Designing a minibinder against a Terriglobus stress protein

A tryptophan on a short helix was the most distinctive residue of this site on the putative stress protein (general stress protein 26) from Terriglobus. A methionine and an alanine shared its helix, and neighbouring strands and loops completed the surface. All structures and effects on binding described here were inferred by computation, and none was observed experimentally.

Target sequence: MAEKNVSGAEGIAKIKELTKDIHIAMLTTVADDGTLHARPMGTESTDFDGTLWFITRLDSGKVDEIREDSHVLVSYEQPKDGMYLSLQGRAGIVKDRALIKQHWYKMADAWFKEGSDDPAAALIQVKVTGGEYWESSSSGIVRLGRLALASVLGADKVSVGDAGKITL

Starting binder, 77 residues: DDDDDDDDDEEKERLFRRFARRYNRRIRRLEKEEGADDEEKEEHRKQARRVLRIMREEYIADRLTIGEAYAYIYEFQ

Modelled complex:
Amino acid sequence: MAEKNVSGAEGIAKIKELTKDIHIAMLTTVADDGTLHARPMGTESTDFDGTLWFITRLDSGKVDEIREDSHVLVSYEQPKDGMYLSLQGRAGIVKDRALIKQHWYKMADAWFKEGSDDPAAALIQVKVTGGEYWESSSSGIVRLGRLALASVLGADKVSVGDAGKITL
Amino acid sequence: DDDDDDDDDEEKERLFRRFARRYNRRIRRLEKEEGADDEEKEEHRKQARRVLRIMREEYIADRLTIGEAYAYIYEFQ
């Protein structure tokens, strides 16, 4: 697997590219006892600028966990494309009404009776600091051909995809 | 082609009905585990009806997949 590290603006562009059609991420938080808890989180925005935004309820356990320990991991996957993404970040809770409305999406209406005006609504703001990614360089058929060639020539001589670190 | 549009629509509807049945069972289970009184049960069921109405609209419009629907349920329960 070839390693392609990206940083700064290139890192932001890579994350935008990898996540543009993905609407569900796994958010991992640190619990009081030091264990890691994870759950799926919806996302409708793909205009990534270094910060990820998630709608949440203020009374949820993940909000308490984030307030006690801001370290989080956000994971994405699209296995049909051989794509996996792991992002480290620092999370905070935002109750600003204007930001909540800016990041509001239709499915959130199902869970908040008063929509974006619901007093239980808040945002999780994740400032991404870095991560790791894995992706296929090509379609499934082309990828299978490259894997067969790698078995003959050696894996380090035939690239079947990219992987790397992201530093922001 | 030409031949399978109605069958595809029927399968799509069947998949959503299966999802809805599973979600309603999950709500009934939540009510039991909480020892919910009649008011709490009605509130859960009103929310479930709102969730399913919005999800159905998004699913029919191809803006939501069944897998994503499950993820939203896990997130907000």
């Amino acid at each position: 697997m070839a390693e392609k590290n990206v940083s700064g603006a290139e890192g932001i562009a890579k994350i935008k590219e990898l996540t543009k059609d993905i609407h569900i991420a796994m958010l991992t938080t640190v619990a009081d006892d030091g264990t890691l808890h994870a759950r799926p989180m919806g996302t409708e925005s793909t205009d990534f600028d270094g910060t990820l935004w998630f709608i949440t309820r203020l009374d949820s356990g993940k909000v308490d966990e984030i307030r006690e320990d801001s370290h989080v991991l956000v994971s994405y996957e699209q296995p049909k494309d051989g794509m996996y993404l792991s992002l480290q970040g620092r999370a905070g809770i935002v109750k600003d009404r204007a930001l909540i409305k800016q990041h509001w999406y239709k499915m959130a209406d199902a869970w908040f009776k008063e929509g974006s005006d619901d007093p239980a609504a808040a945002l999780i703001q994740v400032k991404v600091t870095g991560g790791e990614y894995w992706e296929s360089s090509s379609s499934g058929i082309v990828r299978l051909g490259r894997l067969a060639l790698a078995s003959v020539l050696g894996a380090d001589k035939v690239s079947v995809g990219d992987a790397g670190k992201i530093t922001l | 082609d030409d031949d399978d549009d109605d069958d595809d629509d029927e399968e799509k509807e069947r998949l959503f009905r299966r999802f809805a049945r599973r979600y309603n069972r999950r709500i009934r289970r939540l009510e039991k585990e909480e020892g919910a009184d009649d008011e709490e049960k009605e509130e859960h069921r009103k929310q479930a009806r709102r969730v399913l109405r919005i999800m159905r609209e998004e699913y029919i419009a191809d803006r939501l997949t069944i897998g994503e629907a499950y993820a939203y349920i896990y997130e907000f329960q």

The binder's second helix lay against the target's Met107, Ala110 and Trp111. Its third helix reached from that patch to the target's strand residues Ile24, Pro40, Met41 and Gly42. Each variant was made from the incumbent, the best design up to that point.

1. The first variant had methionine in place of Gln47 and leucine in place of Ile54, both on the binder's second helix. Gln47 had grazed the target's Ala110 and Trp111, while Ile54 had rested against Met107, Asp109 and Ala110. Predicted affinity was lower, and the pair was dropped. Met47 settled on Trp111, but Leu54 traded Met107 and Asp109 for the target's Lys106. Moving the side chain's branch point may have spoiled the fit, though neither replacement was tested alone.

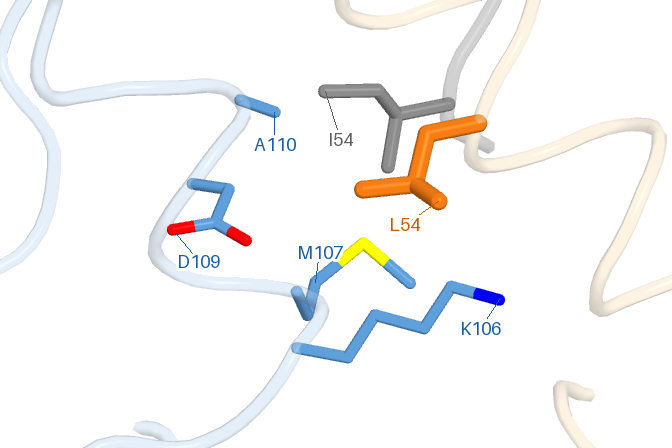
Leucine in place of Ile54 near the target's Lys106, Met107, Asp109 and Ala110, with the old side chain gray, the new one orange and target residues blue. The close-ups each come from a single predicted structure, whose polar contacts are dashed; a bond that most other predictions lack is treated as absent in the text.

2. Valine in place of Ile73 shortened a third-helix side chain that leaned on the target's Trp111. Predicted affinity was essentially unchanged, so the starting design remained the incumbent. Valine still reached the tryptophan, and the binder's Tyr23 also closed against it. Isoleucine's extra carbon seemed dispensable.

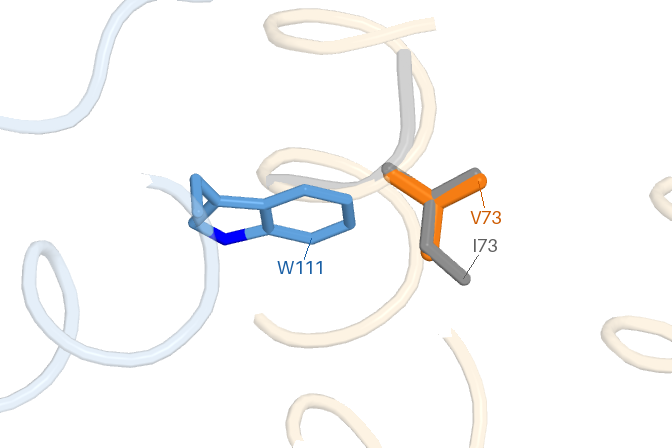
Valine in place of Ile73, beside the target's Trp111.

3. Isoleucine in place of Arg50 came with asparagine in place of Glu75. On the second helix, Arg50 had hydrogen-bonded to the backbone of the target's Ala110 and lain against Lys113. On the third, Glu75 had touched the target's Met41 and hydrogen-bonded to the Gly42 backbone. This variant was a far poorer predicted binder, and it could not be placed reliably on the target. Isoleucine's side chain cannot form hydrogen bonds, and asparagine is shorter than glutamate, so both helices may have lost an anchor.

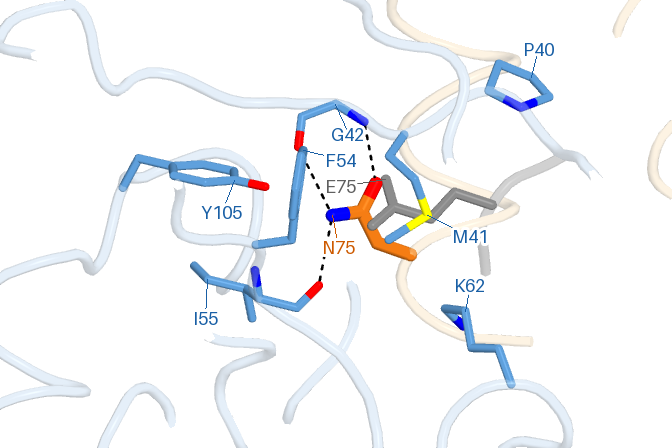
Asparagine in place of Glu75, with target residues including Met41, Gly42, Ile55 and Lys62.

4. On the binder's first helix, arginine in place of Tyr23 altered a residue that only brushed the target's Trp111. The variant was predicted to bind much more weakly. No dependable bound arrangement emerged, and so faint an original contact did not explain the loss. The ring may have supported the binder's own helical packing, a job poorly suited to a flexible, charged side chain.

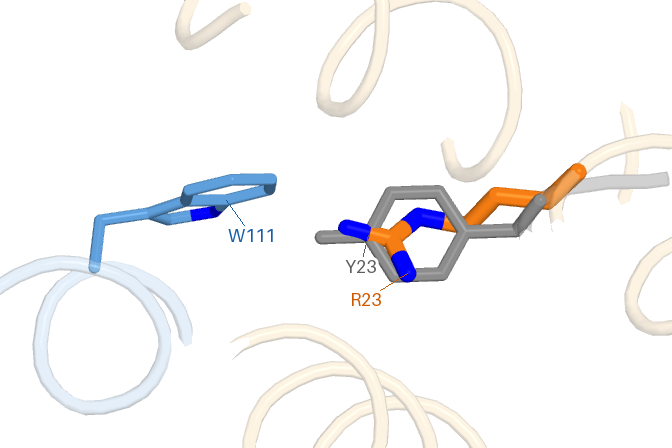
Arginine in place of Tyr23, shown with the target's Trp111.

5. The second helix received alanine in place of Val51 and isoleucine in place of Met55. Val51 had sat against the target's Ala110 and Trp111, and Met55 against its Met107. Predicted affinity was far lower, and the binder's position became uncertain. Alanine could have left a gap by the tryptophan, or branched isoleucine could have crowded its neighbours. The two effects could not be separated.

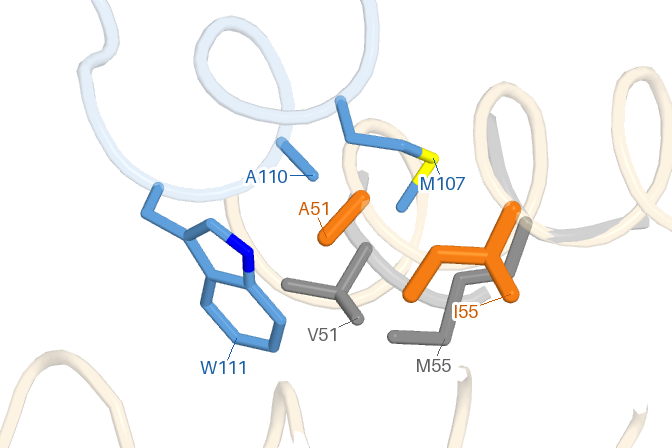
Alanine in place of Val51 and isoleucine in place of Met55, with the target's Met107, Ala110 and Trp111.

6. Lysine in place of Met55 changed the same neighbour of the target's Met107, this time alone. The result was a much poorer predicted binder, with no trustworthy placement on the target. Lysine resembles methionine in length but ends in a charge, which was probably costly to shield from water beside a nonpolar patch.

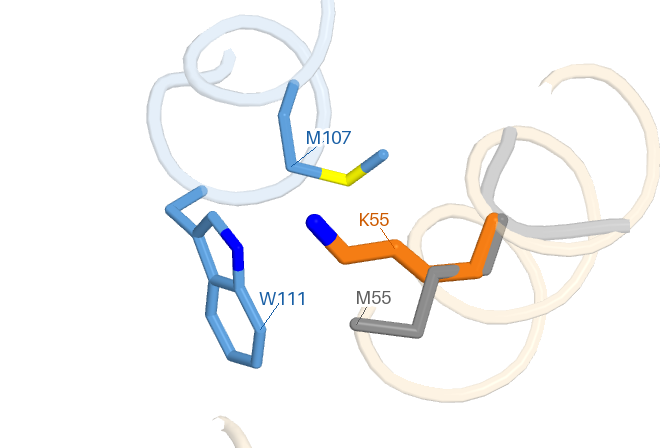
Lysine in place of Met55, with the variant laid onto the earlier design's pose near the target's Met107 and Trp111.

7. Tryptophan in place of Ile54 put a large ring where the second helix had met the target's Met107, Asp109 and Ala110. This variant was predicted to bind far more weakly. The ring lay on the target's Lys106 and Met107, and the binder's Tyr23 and Arg26 moved against Trp111. Meanwhile the binder's Val51 left Trp111, its Arg50 lost the hydrogen bond to Ala110, and its Glu43 lost a salt bridge to Lys113. The added bulk apparently pushed the binder into a less favorable seating.

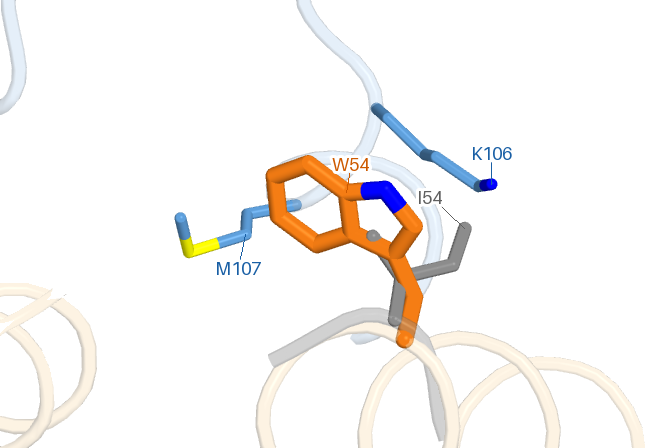
Tryptophan in place of Ile54, with the old binder laid onto the new pose beside the target's Lys106 and Met107.

8. In the loop between the binder's second and third helices, asparagine in place of Leu64 changed another partner of the target's Met107. Predicted affinity was lower, and leucine stayed. Asn64 still touched Met107, and contacts appeared elsewhere, including a hydrogen bond from the binder's Arg50 to the backbone of the target's Asp109. A polar amide presumably covered methionine less favorably than leucine's hydrocarbon did.

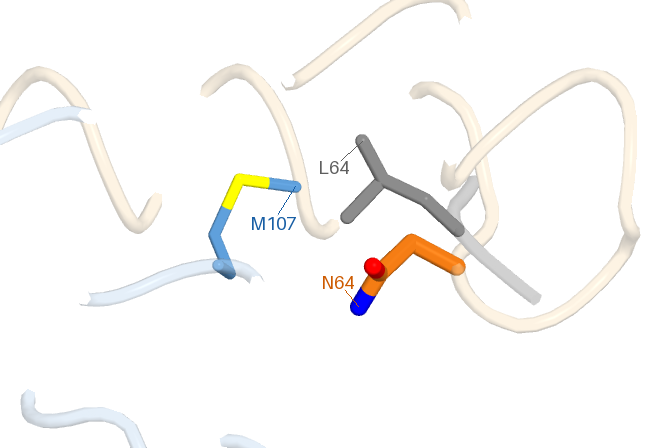
Asparagine in place of Leu64, next to the target's Met107.

9. Leucine in place of Glu43 exchanged the second-helix partner of the target's Lys113 for an uncharged residue. The variant was predicted to bind about as tightly as the incumbent and was not kept. Leu43 found no lasting target contact. The binder's Gln47 took over the hydrogen bond to the target's Ala110 backbone, Arg50 switched to that of Asp109, and Met55 reached Trp111. Either these shifts compensated, or the salt bridge had contributed little.

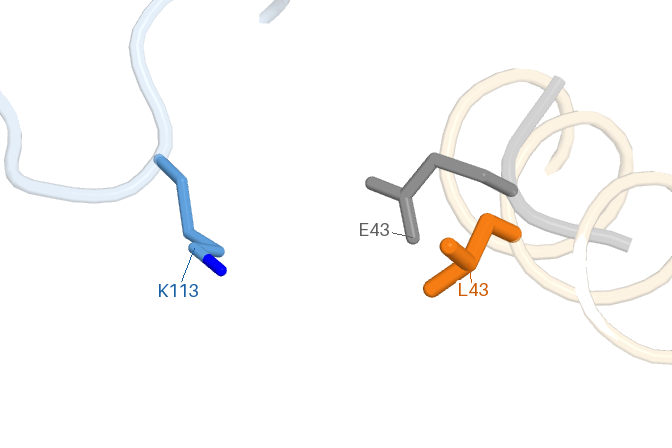
Leucine in place of Glu43, with the target's Lys113.

10. Threonine in place of Glu43 put a small polar residue at the site of that salt bridge with the target's Lys113. Again predicted affinity hardly moved, and the incumbent stood. Thr43 made no persistent contact with the target, and nothing was gained elsewhere. This suggested that the bridge was worth little, as is common for charge pairs exposed to water.

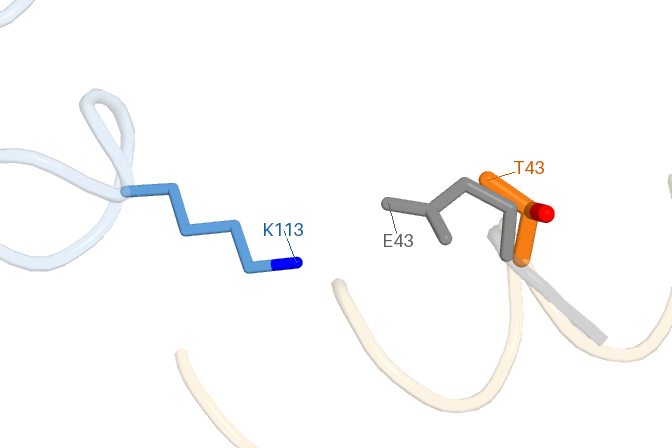
Threonine in place of Glu43, with the target's Lys113.

11. Glutamine in place of Met55 was combined with glutamate in place of Tyr72. Both old residues had touched the target's Met107, and Tyr72, on the third helix, had also spanned its Ile24, Gly42 and Tyr105 and hydrogen-bonded to Glu44. The combination was a poorer predicted binder. Gln55 only skimmed Met107 and Trp111, while Glu72 contacted both but gave up the tyrosine's other partners. The binder's Ile54, Leu64 and Glu68 also lost contacts. Removing the broad ring was a plausible cause, although its effect was not isolated.

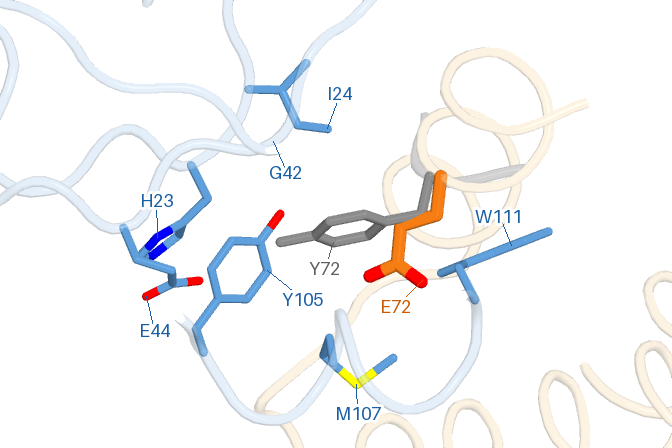
Glutamate in place of Tyr72, among target residues including Ile24, Gly42, Glu44, Tyr105, Met107 and Trp111.

12. Threonine in place of Met55 shortened the second-helix side chain that had rested on the target's Met107. The variant was predicted to bind more tightly and became the incumbent. Thr55 scarcely reached Met107, and the binder's Ile54 lost touch with it too. However, the binder's Tyr23 and Tyr72 now pressed on the target's Trp111, and Glu68 lay against the target's His23. A small, neutral residue may have let the rings settle around the tryptophan, without lysine's charge or the greater bulk of isoleucine and glutamine.

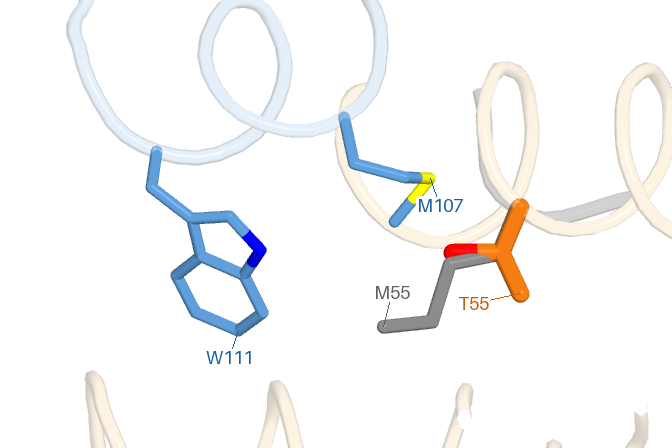
Threonine in place of Met55, near the target's Met107 and Trp111.

13. With Thr55 carried forward, aspartate in place of Glu43 shortened the acid that paired with the target's Lys113. Predicted affinity stayed about level, and glutamate was retained. Asp43 kept the charge but held no stable target contact. Like leucine and threonine at this position, it implied that the salt bridge was optional.

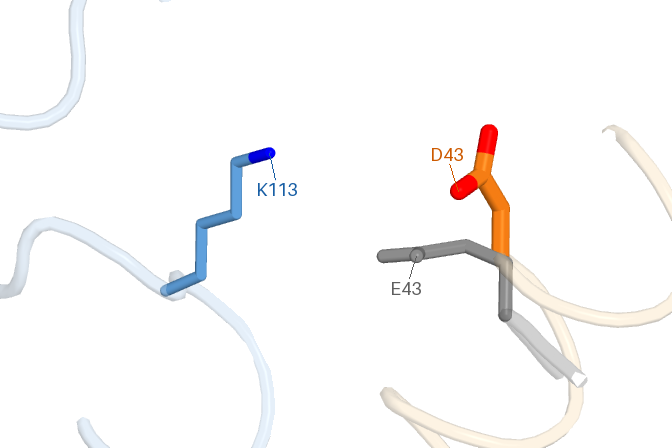
Aspartate in place of Glu43, with the target's Lys113.

14. Phenylalanine in place of Tyr23 removed the hydroxyl from the first-helix ring that now lay against the target's Trp111. This was a poorer predicted binder than the incumbent. Phe23 kept the contact, but the binder's Tyr72 slipped off Trp111 and its Glu43 parted from Lys113. Taken with the arginine result, this suggested that both ring and hydroxyl helped to organize the binder around the tryptophan.

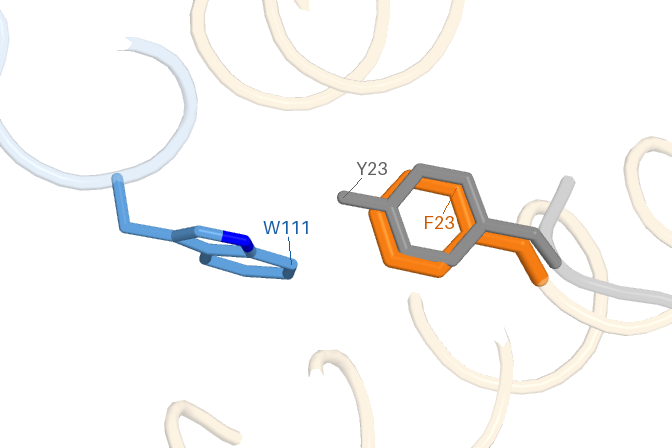
Phenylalanine in place of Tyr23, beside the target's Trp111.

15. The third helix received aspartate in place of Glu68 and asparagine in place of Glu75. Glu68 had hydrogen-bonded to the target's His23 and touched both it and Ile24, while Glu75 had engaged Met41 and the Gly42 backbone. The variant was predicted to bind more weakly and was set aside. Asp68 retained only Ile24. Asn75 kept the old contacts and added hydrogen bonds to the target's Ile55 backbone and, through its own backbone, to Lys62. The binder's Phe76 gained contacts too, but Tyr72 left Trp111. The losses at His23 and Trp111 may have outweighed the gains, with neither replacement separately accountable.

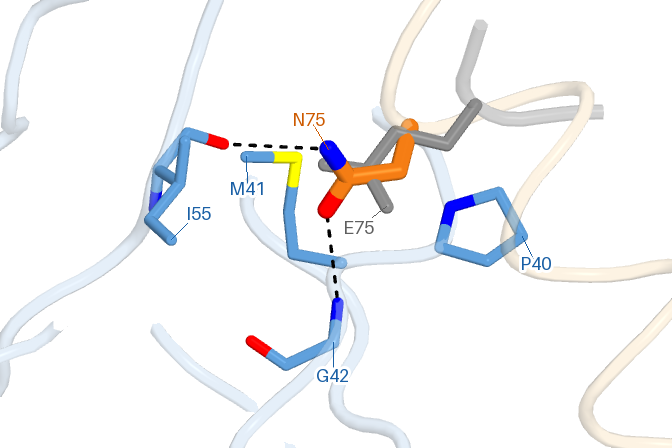
Asparagine in place of Glu75, with the target's Pro40, Met41, Gly42 and Ile55.

16. Valine in place of Ile73 was paired with glutamine in place of Glu75, again on the third helix. Ile73 had touched the target's Trp111, and Glu75 its Met41 and Gly42 backbone. Predicted affinity was higher, and both replacements entered the incumbent. Val73 stayed on the tryptophan, while Gln75 preserved glutamate's contacts and added a hydrogen bond to the backbone of the target's Ile55. Glutamine can donate hydrogen bonds, like asparagine, while keeping glutamate's reach. Valine's earlier neutral result pointed toward glutamine as the cause, but that comparison predated Thr55, so the credit remained uncertain.

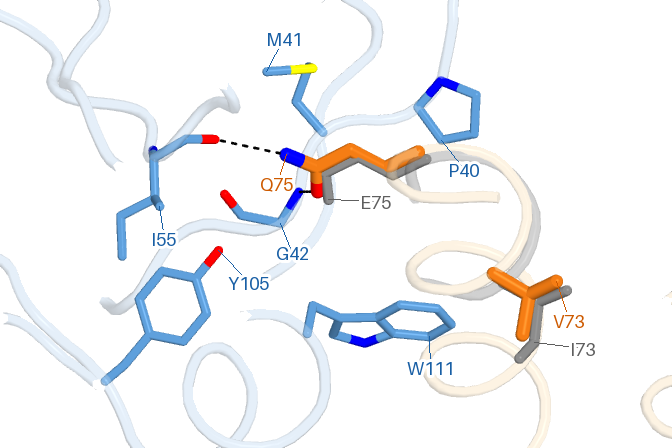
Valine in place of Ile73 and glutamine in place of Glu75, with the target's Pro40, Met41, Gly42, Ile55, Tyr105 and Trp111.

The best design overall carried Thr55, Val73 and Gln75. It was a far better predicted binder than the starting design, and its interface was modelled with confidence.

Final binder: DDDDDDDDDEEKERLFRRFARRYNRRIRRLEKEEGADDEEKEEHRKQARRVLRITREEYIADRLTIGEAYAYVYQFQ

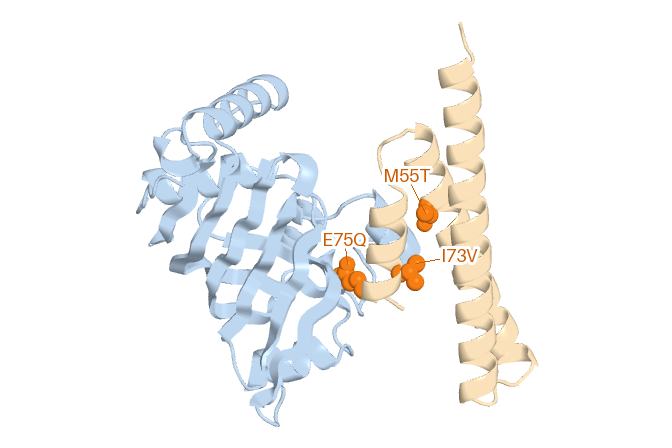
The whole final complex, with the target pale blue, the binder pale orange and the side chains that differ from the start as orange spheres.

The predictions favored a binder that surrounded the target's Trp111 with aromatic and compact nonpolar side chains: Tyr23, Val51, Tyr72, Val73 and Phe76. Along the same target helix, they favored isoleucine at binder position 54, nonpolar leucine at 64 and small, neutral threonine at 55. The binder's hydrogen bonds came from long polar side chains, with Arg50 reaching the target's Ala110 backbone, Glu68 its His23, and Gln75 its Gly42 and Ile55 backbones. Evidence for binder positions 50, 51, 68, 72 and 75 came only from paired replacements and was therefore less firm.

Binder position 43 tolerated every residue tried, despite its original salt bridge. The predictions disfavored a positive charge at 23 or 55, loss of the hydroxyl at 23, a bulky ring at 54 and a polar amide at 64.